Side-chain replacements in a minibinder against a head-closure protein

The target was a head-closure protein from unclassified Caudoviricetes, or possibly one domain of it.

Target sequence: MGNLYTSSFTVWPAGVTDPNYGDIIYNAPTVFKGLFRQGGNLKLTDPKGQEFLPTSTFWSNLEVIAGELFTPNNGDLILRGDHRSADNPASLGAQQIRGQTIEDNSMFGEPVDYIFGTK

Starting binder sequence: MSVEDLSPEELLKLASKLKSPDLRLVRENGHTFWVATDDGKEYRQPVVGPGHEDISEEDIEKRILLLIAKNPRFRKFFLKVLDKKLNQ

In silico complex, binder last:
């Protein structure tokens, strides 16, 4: 599974709202090596515990191409491709991660597979 | 003294006194970033983007303090680089 991760996507951790200006100060992004899929049959669970079929899924072992390693979580912004220089992901159409799952393959000597889904 | 016990204001004051090229404010085409360099890798935190190019120096400082206080990822990296420079 990990050997098929030949593409990239970018994740921005949740930013901070400036109370004086009302804008969002976005986080520095991280570019991960991975795979992007639209559609499919993988159901994910949102933070409220409700199952959904994501419109897009992003698959990775969290190998970093650029930026600081972190584990993406629900509410982080995600976008296909390498957007390491962007400081406004919302204007690029980045969407929030709404659900995620993990396939722990460590018993077989393989990296952990992370799957993030958008609605 | 552990840098983790210091207030955001104390941390920024220490960083300013160090005047290290590894902890700096950078302006590029109207965008402002706080840039930290560790082992040749740059961490580039946005501070000012489009629409606020006329922001005052005082308000830039307030944004940096907000980031130190409320952005755990920025705070972690900021403290890492600061602590390393204080112990050189």
């Amino acid at each position: 599974m990990g050997n098929l991760y030949t593409s990239s996507f970018t994740v921005w951790p949740a930013g901070v709202t400036d109370p004086n200006y009302g804008d969002i100060i976005y986080n520095a992004p991280t570019v991960f090596k991975g795979l992007f899929r639209q559609g499919g049959n993988l159901k994910l669970t949102d933070p409220k515990g409700q199952e959904f079929l994501p419109t897009s899924t992003f698959w990775s072992n969290l190998e970093v191409i650029a930026g600081e390693l972190f584990t993406p979580n629900n509410g982080d912004l995600i976008l296909r491709g390498d957007h390491r220089s962007a400081d406004n992901p919302a204007s690029l159409g980045a969407q929030q991660i709404r659900g995620q799952t993990i396939e722990d393959n460590s018993m077989f000597g393989e990296p952990v597979d992370y799957i993030f889904g958008t609605k | 003294m552990s840098v983790e016990d210091l207030s955001p204001e104390e941390l920024l004051k220490l960083a300013s006194k160090l005047k290290s090229p590894d902890l700096r404010l950078v302006r590029e085409n109207g965008h402002t970033f706080w840039v930290a360099t560790d082992d040749g890798k740059e961490y580039r935190q946005p501070v000012v983007g489009p629409g606020h190019e006329d922001i005052s120096e005082e308000d830039i400082e307030k944004r940096i303090l907000l980031l130190i206080a409320k952005n755990p990822r920025f705070r972690k990296f900021f403290l890492k680089v600061l602590d390393k420079k204080l112990n050189q």

Every structure here, and every verdict on whether binding rose, fell or held, was computed rather than measured.

The first step gave the binder serine in place of Arg44, histidine in place of Arg63 and arginine in place of Phe77; the predicted classification was strongly affinity-reducing. The variant could not be placed reliably on the target. Arg44 had only grazed the target's Ala28, and Phe77 had rested against its Glu68. Arg63, on the binder's second helix, had formed salt bridges with target Asp18 and Asp23 and lain against Ile25. Shorter and mostly uncharged, histidine seemed a poor substitute, though its effect was not isolated.

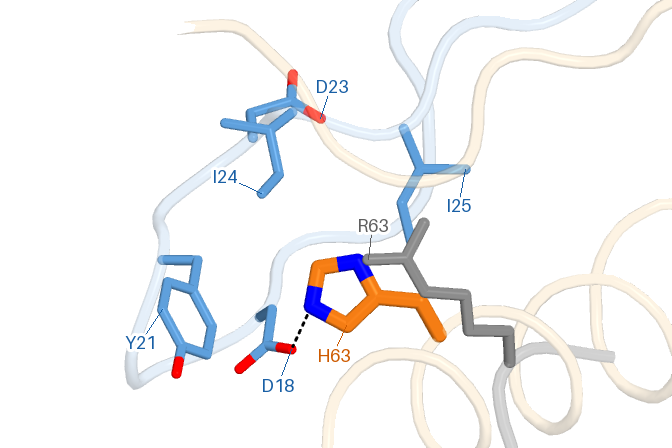
Histidine in place of binder Arg63 near target Asp18, Asp23 and Ile25, with the old side chain gray, the new one orange and target residues blue. In every panel, a dashed line is a polar contact in that particular model; the text counts only contacts that most of the models share.

With arginine in place of both His52 and Phe77, predicted affinity improved over the running best. At loop position 52, arginine kept the contact with target Tyr21 but lost histidine's hydrogen bond to Asp23. On the third helix, Arg77 made a salt bridge with target Glu68, and the binder's Arg73 traded a hydrogen bond to that residue's backbone for a salt bridge. Better charge pairing plausibly helped, and both replacements were carried forward.

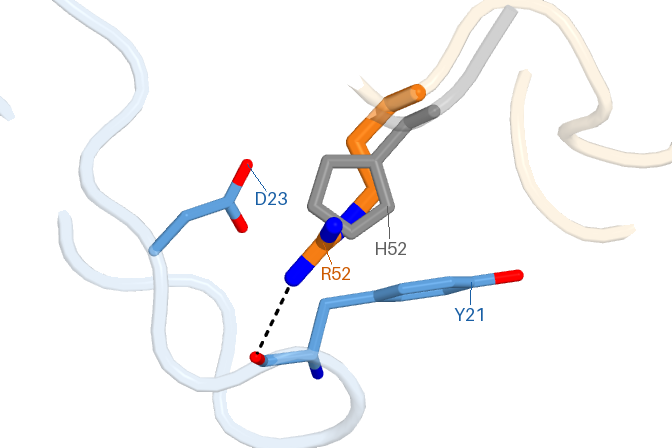
Arginine in place of binder His52, beside target Tyr21 and Asp23.

Taken together, tyrosine in place of Gln45, lysine in place of Leu66 and asparagine in place of Arg73 appeared to disfavor binding heavily in the prediction. No dependable complex emerged. Gln45, on the binder's third strand, had hydrogen-bonded to the backbone of target Tyr26, Leu66 had covered Val16, and Arg73 had touched Pro13 while pairing with Glu68. Any of these could have mattered.

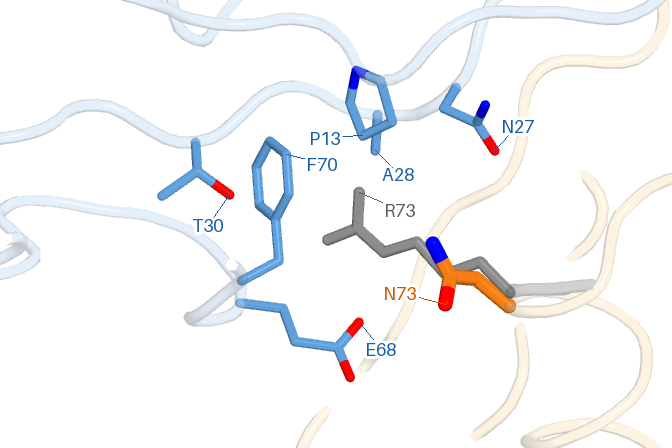
Asparagine in place of binder Arg73, overlaid on the earlier pose near target Pro13, Thr30 and Glu68.

In models of the complex, the variant with alanine in place of Val47 and glutamate in place of Arg63 bound far less favorably than the running best. Its position on the target was uncertain. Val47 had merely brushed target Ile25, so the likelier cause was the charge reversal at 63, which would set an acid against the target's Asp18 and Asp23.

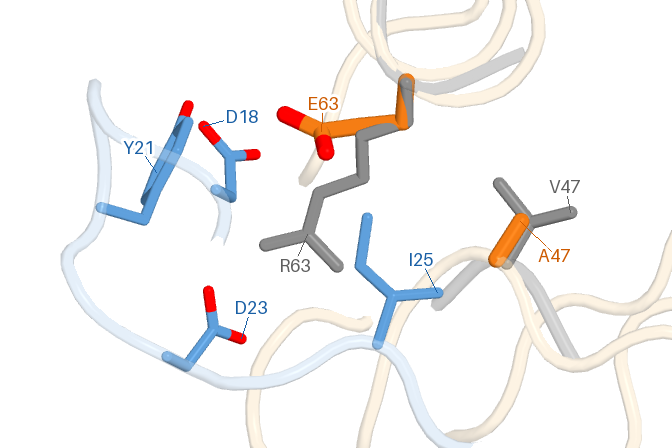
Glutamate in place of binder Arg63 and alanine in place of Val47, overlaid on the earlier pose near target Asp18, Asp23 and Ile25.

The next step combined glutamate in place of Ile55, isoleucine in place of Leu67 and aspartate in place of Arg73; it was computed to be sharply affinity-reducing. Again no trustworthy arrangement was found. Ile55 had offered a nonpolar surface to target Tyr21, as Leu67 had to Ile25. The change at 67 was chemically mild, whereas aspartate at 73 might have repelled target Glu68.

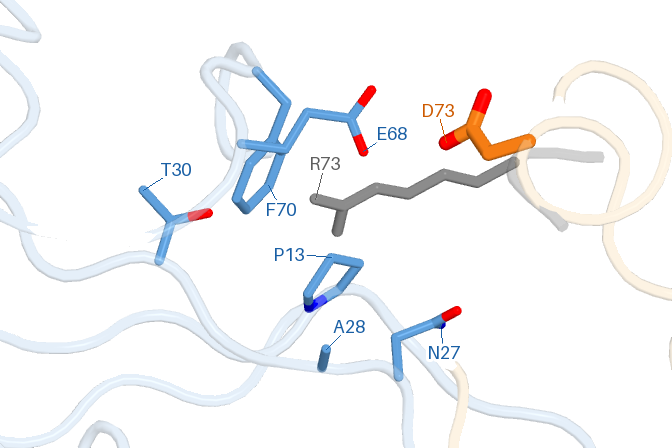
Aspartate in place of binder Arg73, overlaid on the earlier pose near target Pro13, Thr30 and Glu68.

With glycine in place of Asp39, histidine in place of Arg52 and aspartate in place of Leu65, predicted affinity diminished. His52 lay against target Tyr21 and recovered its hydrogen bond to Asp23, while positions 39 and 65 made no lasting contact before or after. The contacts did not explain the decline. Lost positive charge was one possibility; another was strain in the binder, since aspartate suits helices poorly.

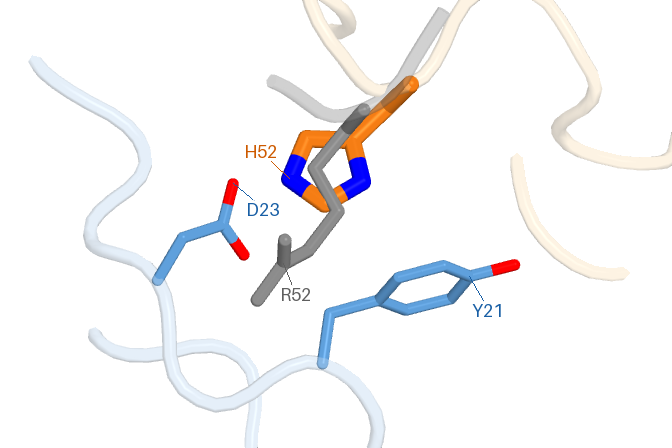
Histidine in place of binder Arg52, beside target Tyr21 and Asp23.

Taken on its own, asparagine in place of Gln45 appeared binding-neutral in the model, and it was not adopted. The shorter amide gave up the hydrogen bond to the backbone of target Tyr26 and only skimmed Tyr26 and Asn27. That bond apparently contributed little.

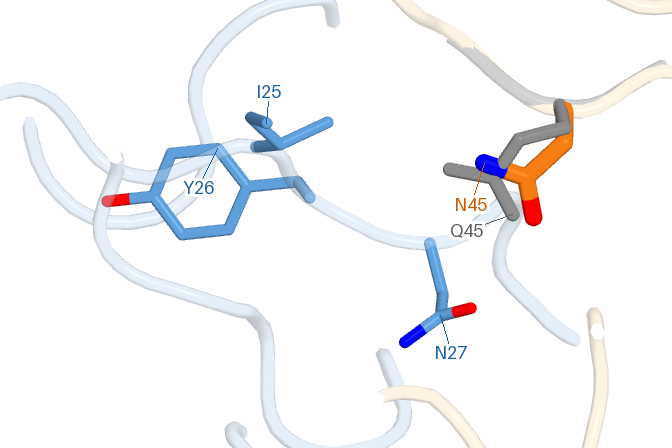
Asparagine in place of binder Gln45, near target Ile25, Tyr26 and Asn27.

A variant with valine in place of His31, alanine in place of Val47 and asparagine in place of Arg73 was predicted to bind much less favorably than the running best. It found no convincing position on the target. Valine could not reproduce the hydrogen bond from His31, on the second strand, to target Asp87, and asparagine could not supply a salt bridge to Glu68. The light touch of Val47 on Ile25 seemed a lesser concern.

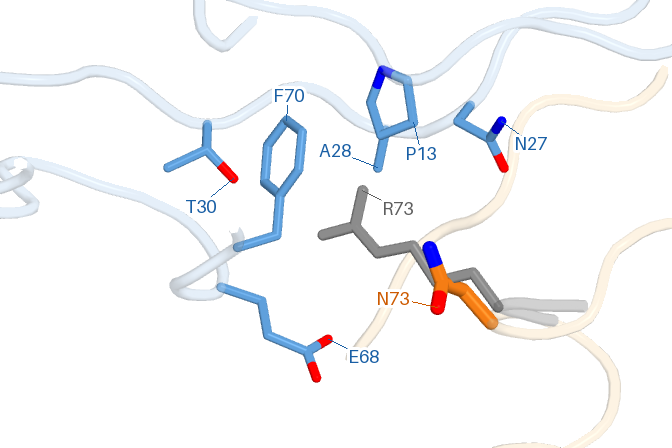
Asparagine in place of binder Arg73, near target Pro13, Thr30 and Glu68.

Valine in place of Arg73, tried alone, was classified by the prediction as affinity-reducing. It still met target Pro13 but lost the salt bridge with Glu68. This isolated replacement suggested that nonpolar contact was not enough at 73, and that arginine's long reach and polar tip mattered.

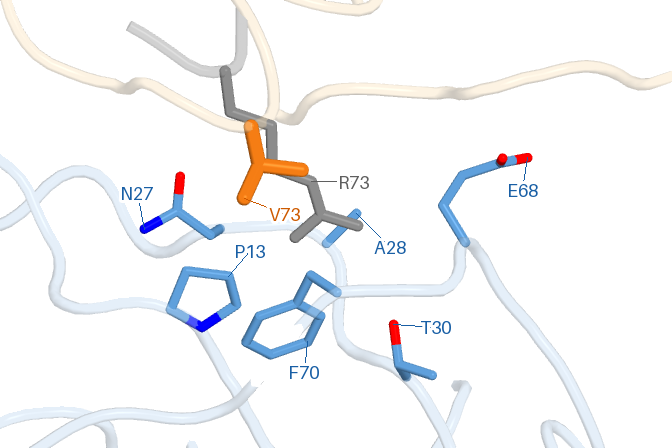
Valine in place of binder Arg73, near target Pro13, Glu68 and Phe70.

With glutamate in place of Leu65, computed affinity rose above that of the running best, and the replacement was kept. Neither residue touched the target consistently, so contacts offered no explanation. The effect may have been indirect, through the binder's second helix. Glutamate favors helices more than aspartate does, although the earlier aspartate had never been tried alone.

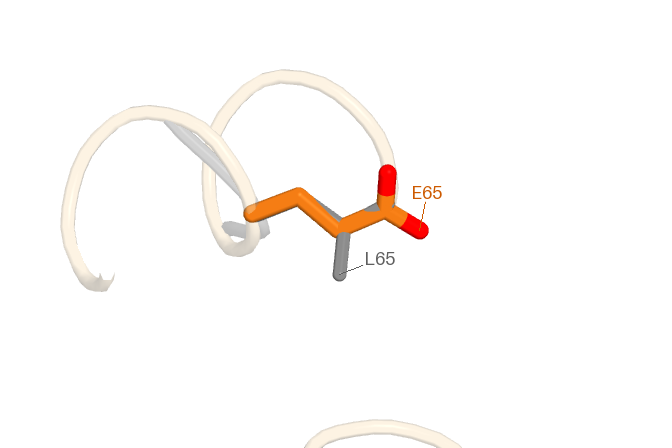
Glutamate in place of binder Leu65, with no target residue near enough to draw.

As a group, tyrosine in place of Arg52, glutamate in place of Arg73 and leucine in place of Arg77 were predicted to disfavor binding greatly. The binder shifted on the target. Tyr52 lay against target Tyr21 and Asp23 but lacked the salt bridge to Asp23 that Arg52 made in the running best. Glu73 and Leu77 fell out of regular contact, leaving target Glu68 without its arginine partners. Stripping positive charge from opposite these acids probably drove the loss.

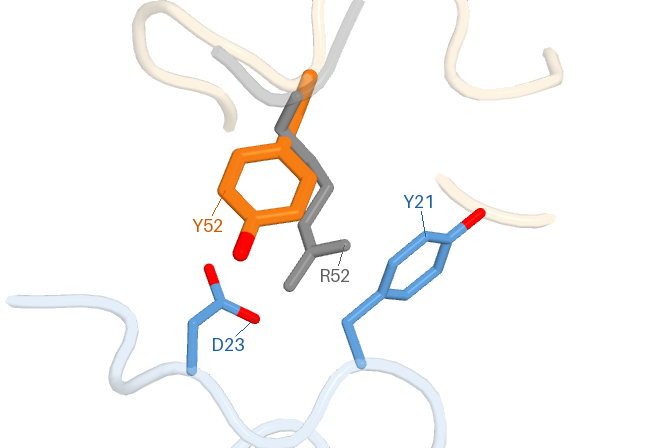
Tyrosine in place of binder Arg52, beside target Tyr21 and Asp23.

In the modelled complex, the variant with phenylalanine in place of Asn71 bound about as favorably as the running best, which stayed unchanged. This loop residue exchanged a hydrogen bond to target Asn27 for ring contacts with Val16, Tyr26 and Asn27. Elsewhere, the binder's Pro46 took over from Pro50 against target Asp87, and Arg73 lost its salt bridge. Gains and losses may have cancelled.

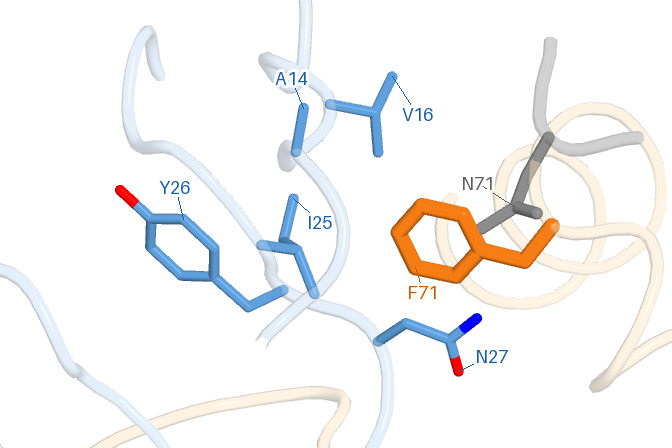
Phenylalanine in place of binder Asn71, near target Val16, Tyr26 and Asn27.

Another step brought methionine in place of Leu67, glutamine in place of Arg73 and lysine in place of Arg77; the computed verdict was a large reduction in affinity. Met67 reached target Val16 as well as Ile25, Lys77 kept the salt bridge with Glu68, and the binder's Tyr43 gained contact with Ala28. Gln73, however, only grazed target Pro13, Thr30, Glu68 and Phe70. That retreat was the most visible damage, though perhaps not the whole cause.

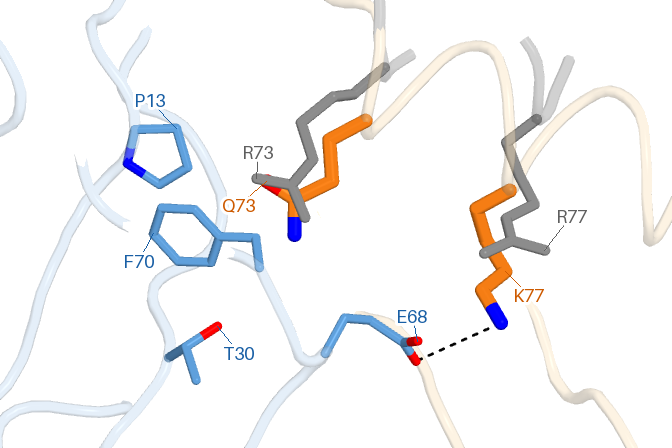
Glutamine in place of binder Arg73 and lysine in place of Arg77, near target Pro13, Thr30, Glu68 and Phe70.

With valine in place of both Ile55 and Asp59, predicted affinity fell below that of the running best. Both original residues had held the target's Tyr21. The smaller Val55 no longer stayed against it, and Val59, on the second helix, touched it without aspartate's hydrogen bond. The tyrosine seemed to be served best by nonpolar cover together with a polar partner.

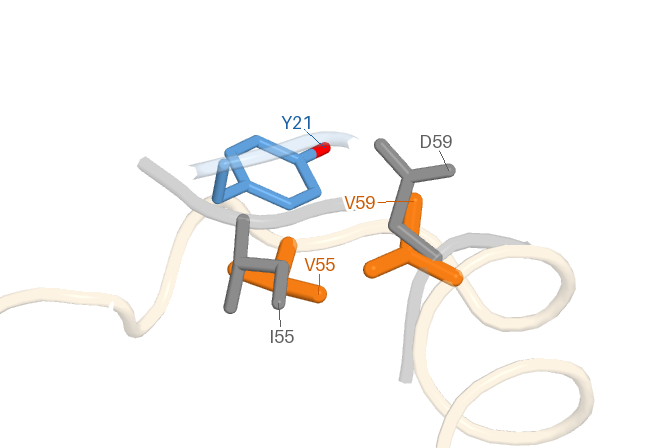
Valine in place of binder Ile55 and Asp59, beside target Tyr21.

In combination, methionine in place of Ile55, leucine in place of Arg63 and glutamine in place of Arg73 looked strongly unfavorable for predicted binding. The complex could not be modelled with confidence. Methionine might still have covered target Tyr21, but neither leucine nor glutamine could replace the salt bridges to Asp18, Asp23 and Glu68, which made the lost arginines the chief suspects.

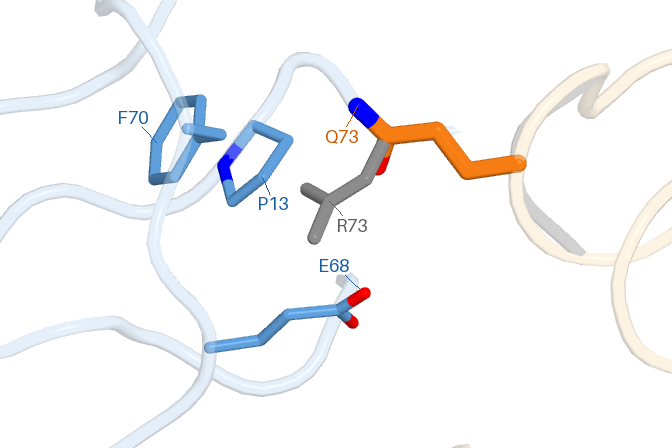
Glutamine in place of binder Arg73, overlaid on the earlier pose near target Pro13, Glu68 and Phe70.

The variant with only lysine in place of Arg77 was modelled as binding less favorably than the running best. Lysine preserved the salt bridge with target Glu68, but Arg73 lost its own and bonded to the backbone of Ala28. The binder's Tyr43 gained contact with Ala28, and Pro46 replaced Pro50 against Asp87. Charge alone was apparently insufficient, perhaps because arginine's broad, flat tip fitted the site better.

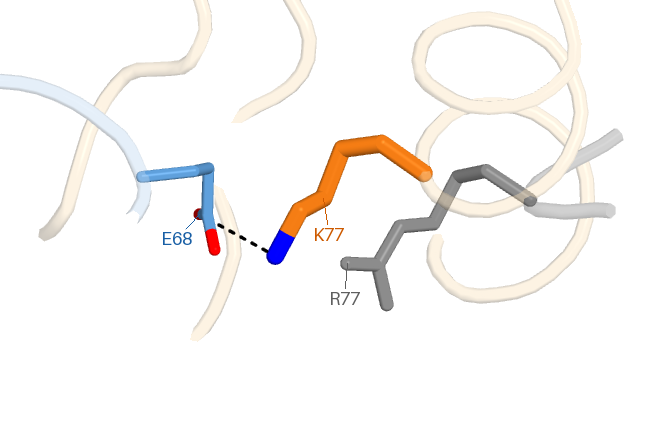
Lysine in place of binder Arg77, beside target Glu68.

The next step introduced glutamine in place of Pro46, isoleucine in place of Leu67 and phenylalanine in place of Asn71; it was predicted to be strongly affinity-enhancing, and all three were kept. Pro46, on the third strand, had rested on target Asn27 and Ala28, whereas Gln46 only skimmed Ile25, Tyr26 and Asp87. Ile67 stayed on Ile25, and Phe71 traded the hydrogen bond to Asn27 for contact across Gly15, Val16, Ile25, Tyr26 and Asn27. The binder's Gln45 and Arg73 gained hydrogen bonds to the backbone of Ala28, and Arg73 also bonded to Thr30 while losing its salt bridge. Since phenylalanine alone had been neutral, its companions may have let the ring settle more fully, or helped in their own right.

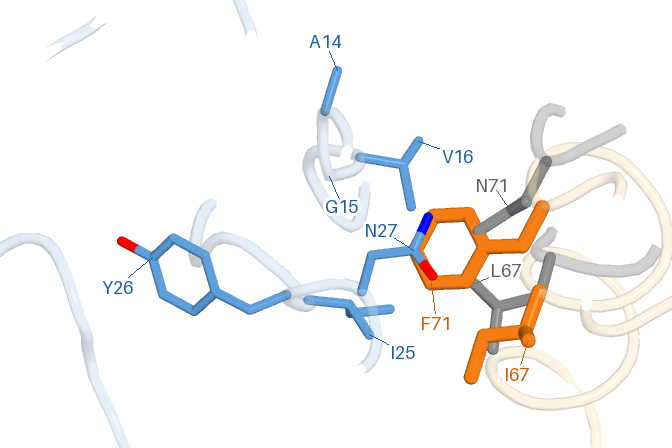
Phenylalanine in place of binder Asn71 and isoleucine in place of Leu67, near target Gly15, Val16, Ile25, Tyr26 and Asn27.

That variant was the best overall, with a confidently modelled interface and far better predicted binding than the start. It carried Gln46, Arg52, Glu65, Ile67, Phe71 and Arg77.

Final binder sequence: MSVEDLSPEELLKLASKLKSPDLRLVRENGHTFWVATDDGKEYRQQVVGPGREDISEEDIEKRIELIIAKFPRFRKRFLKVLDKKLNQ

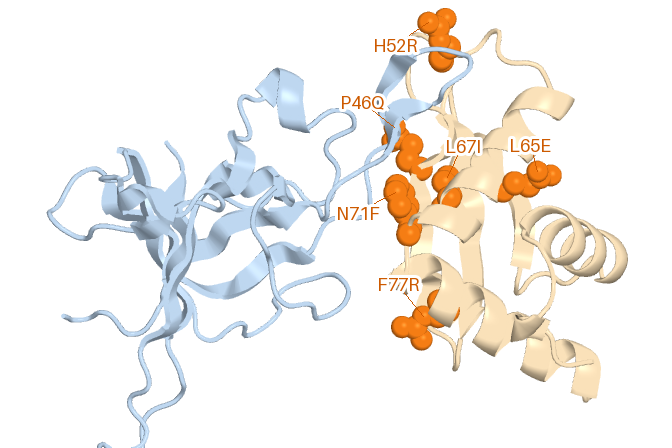
The final complex, with the target pale blue, the binder pale orange and side chains that differ from the start as orange spheres.

For this target, the predictions favored binder arginines at 63, facing Asp18 and Asp23; at 77, facing Glu68; and at 73, where hydrogen bonds to Thr30 and the target backbone could apparently stand in for a salt bridge. They favored nonpolar cover of target Val16 and Ile25 by Leu66, Ile67 and Phe71, with the ring paying off only in combination. Target Tyr21 was best held by Arg52, Ile55 and hydrogen-bonding Asp59. Binder His31 bonded to target Asp87 but was never changed alone, Gln45 tolerated shortening, and glutamate was preferred to leucine at 65, away from the interface. The predictions argued against replacing Arg63 or Arg73, especially with acids, against lysine at 77, and against valines at 55 and 59 together, although the evidence for position 63 came only from combined replacements.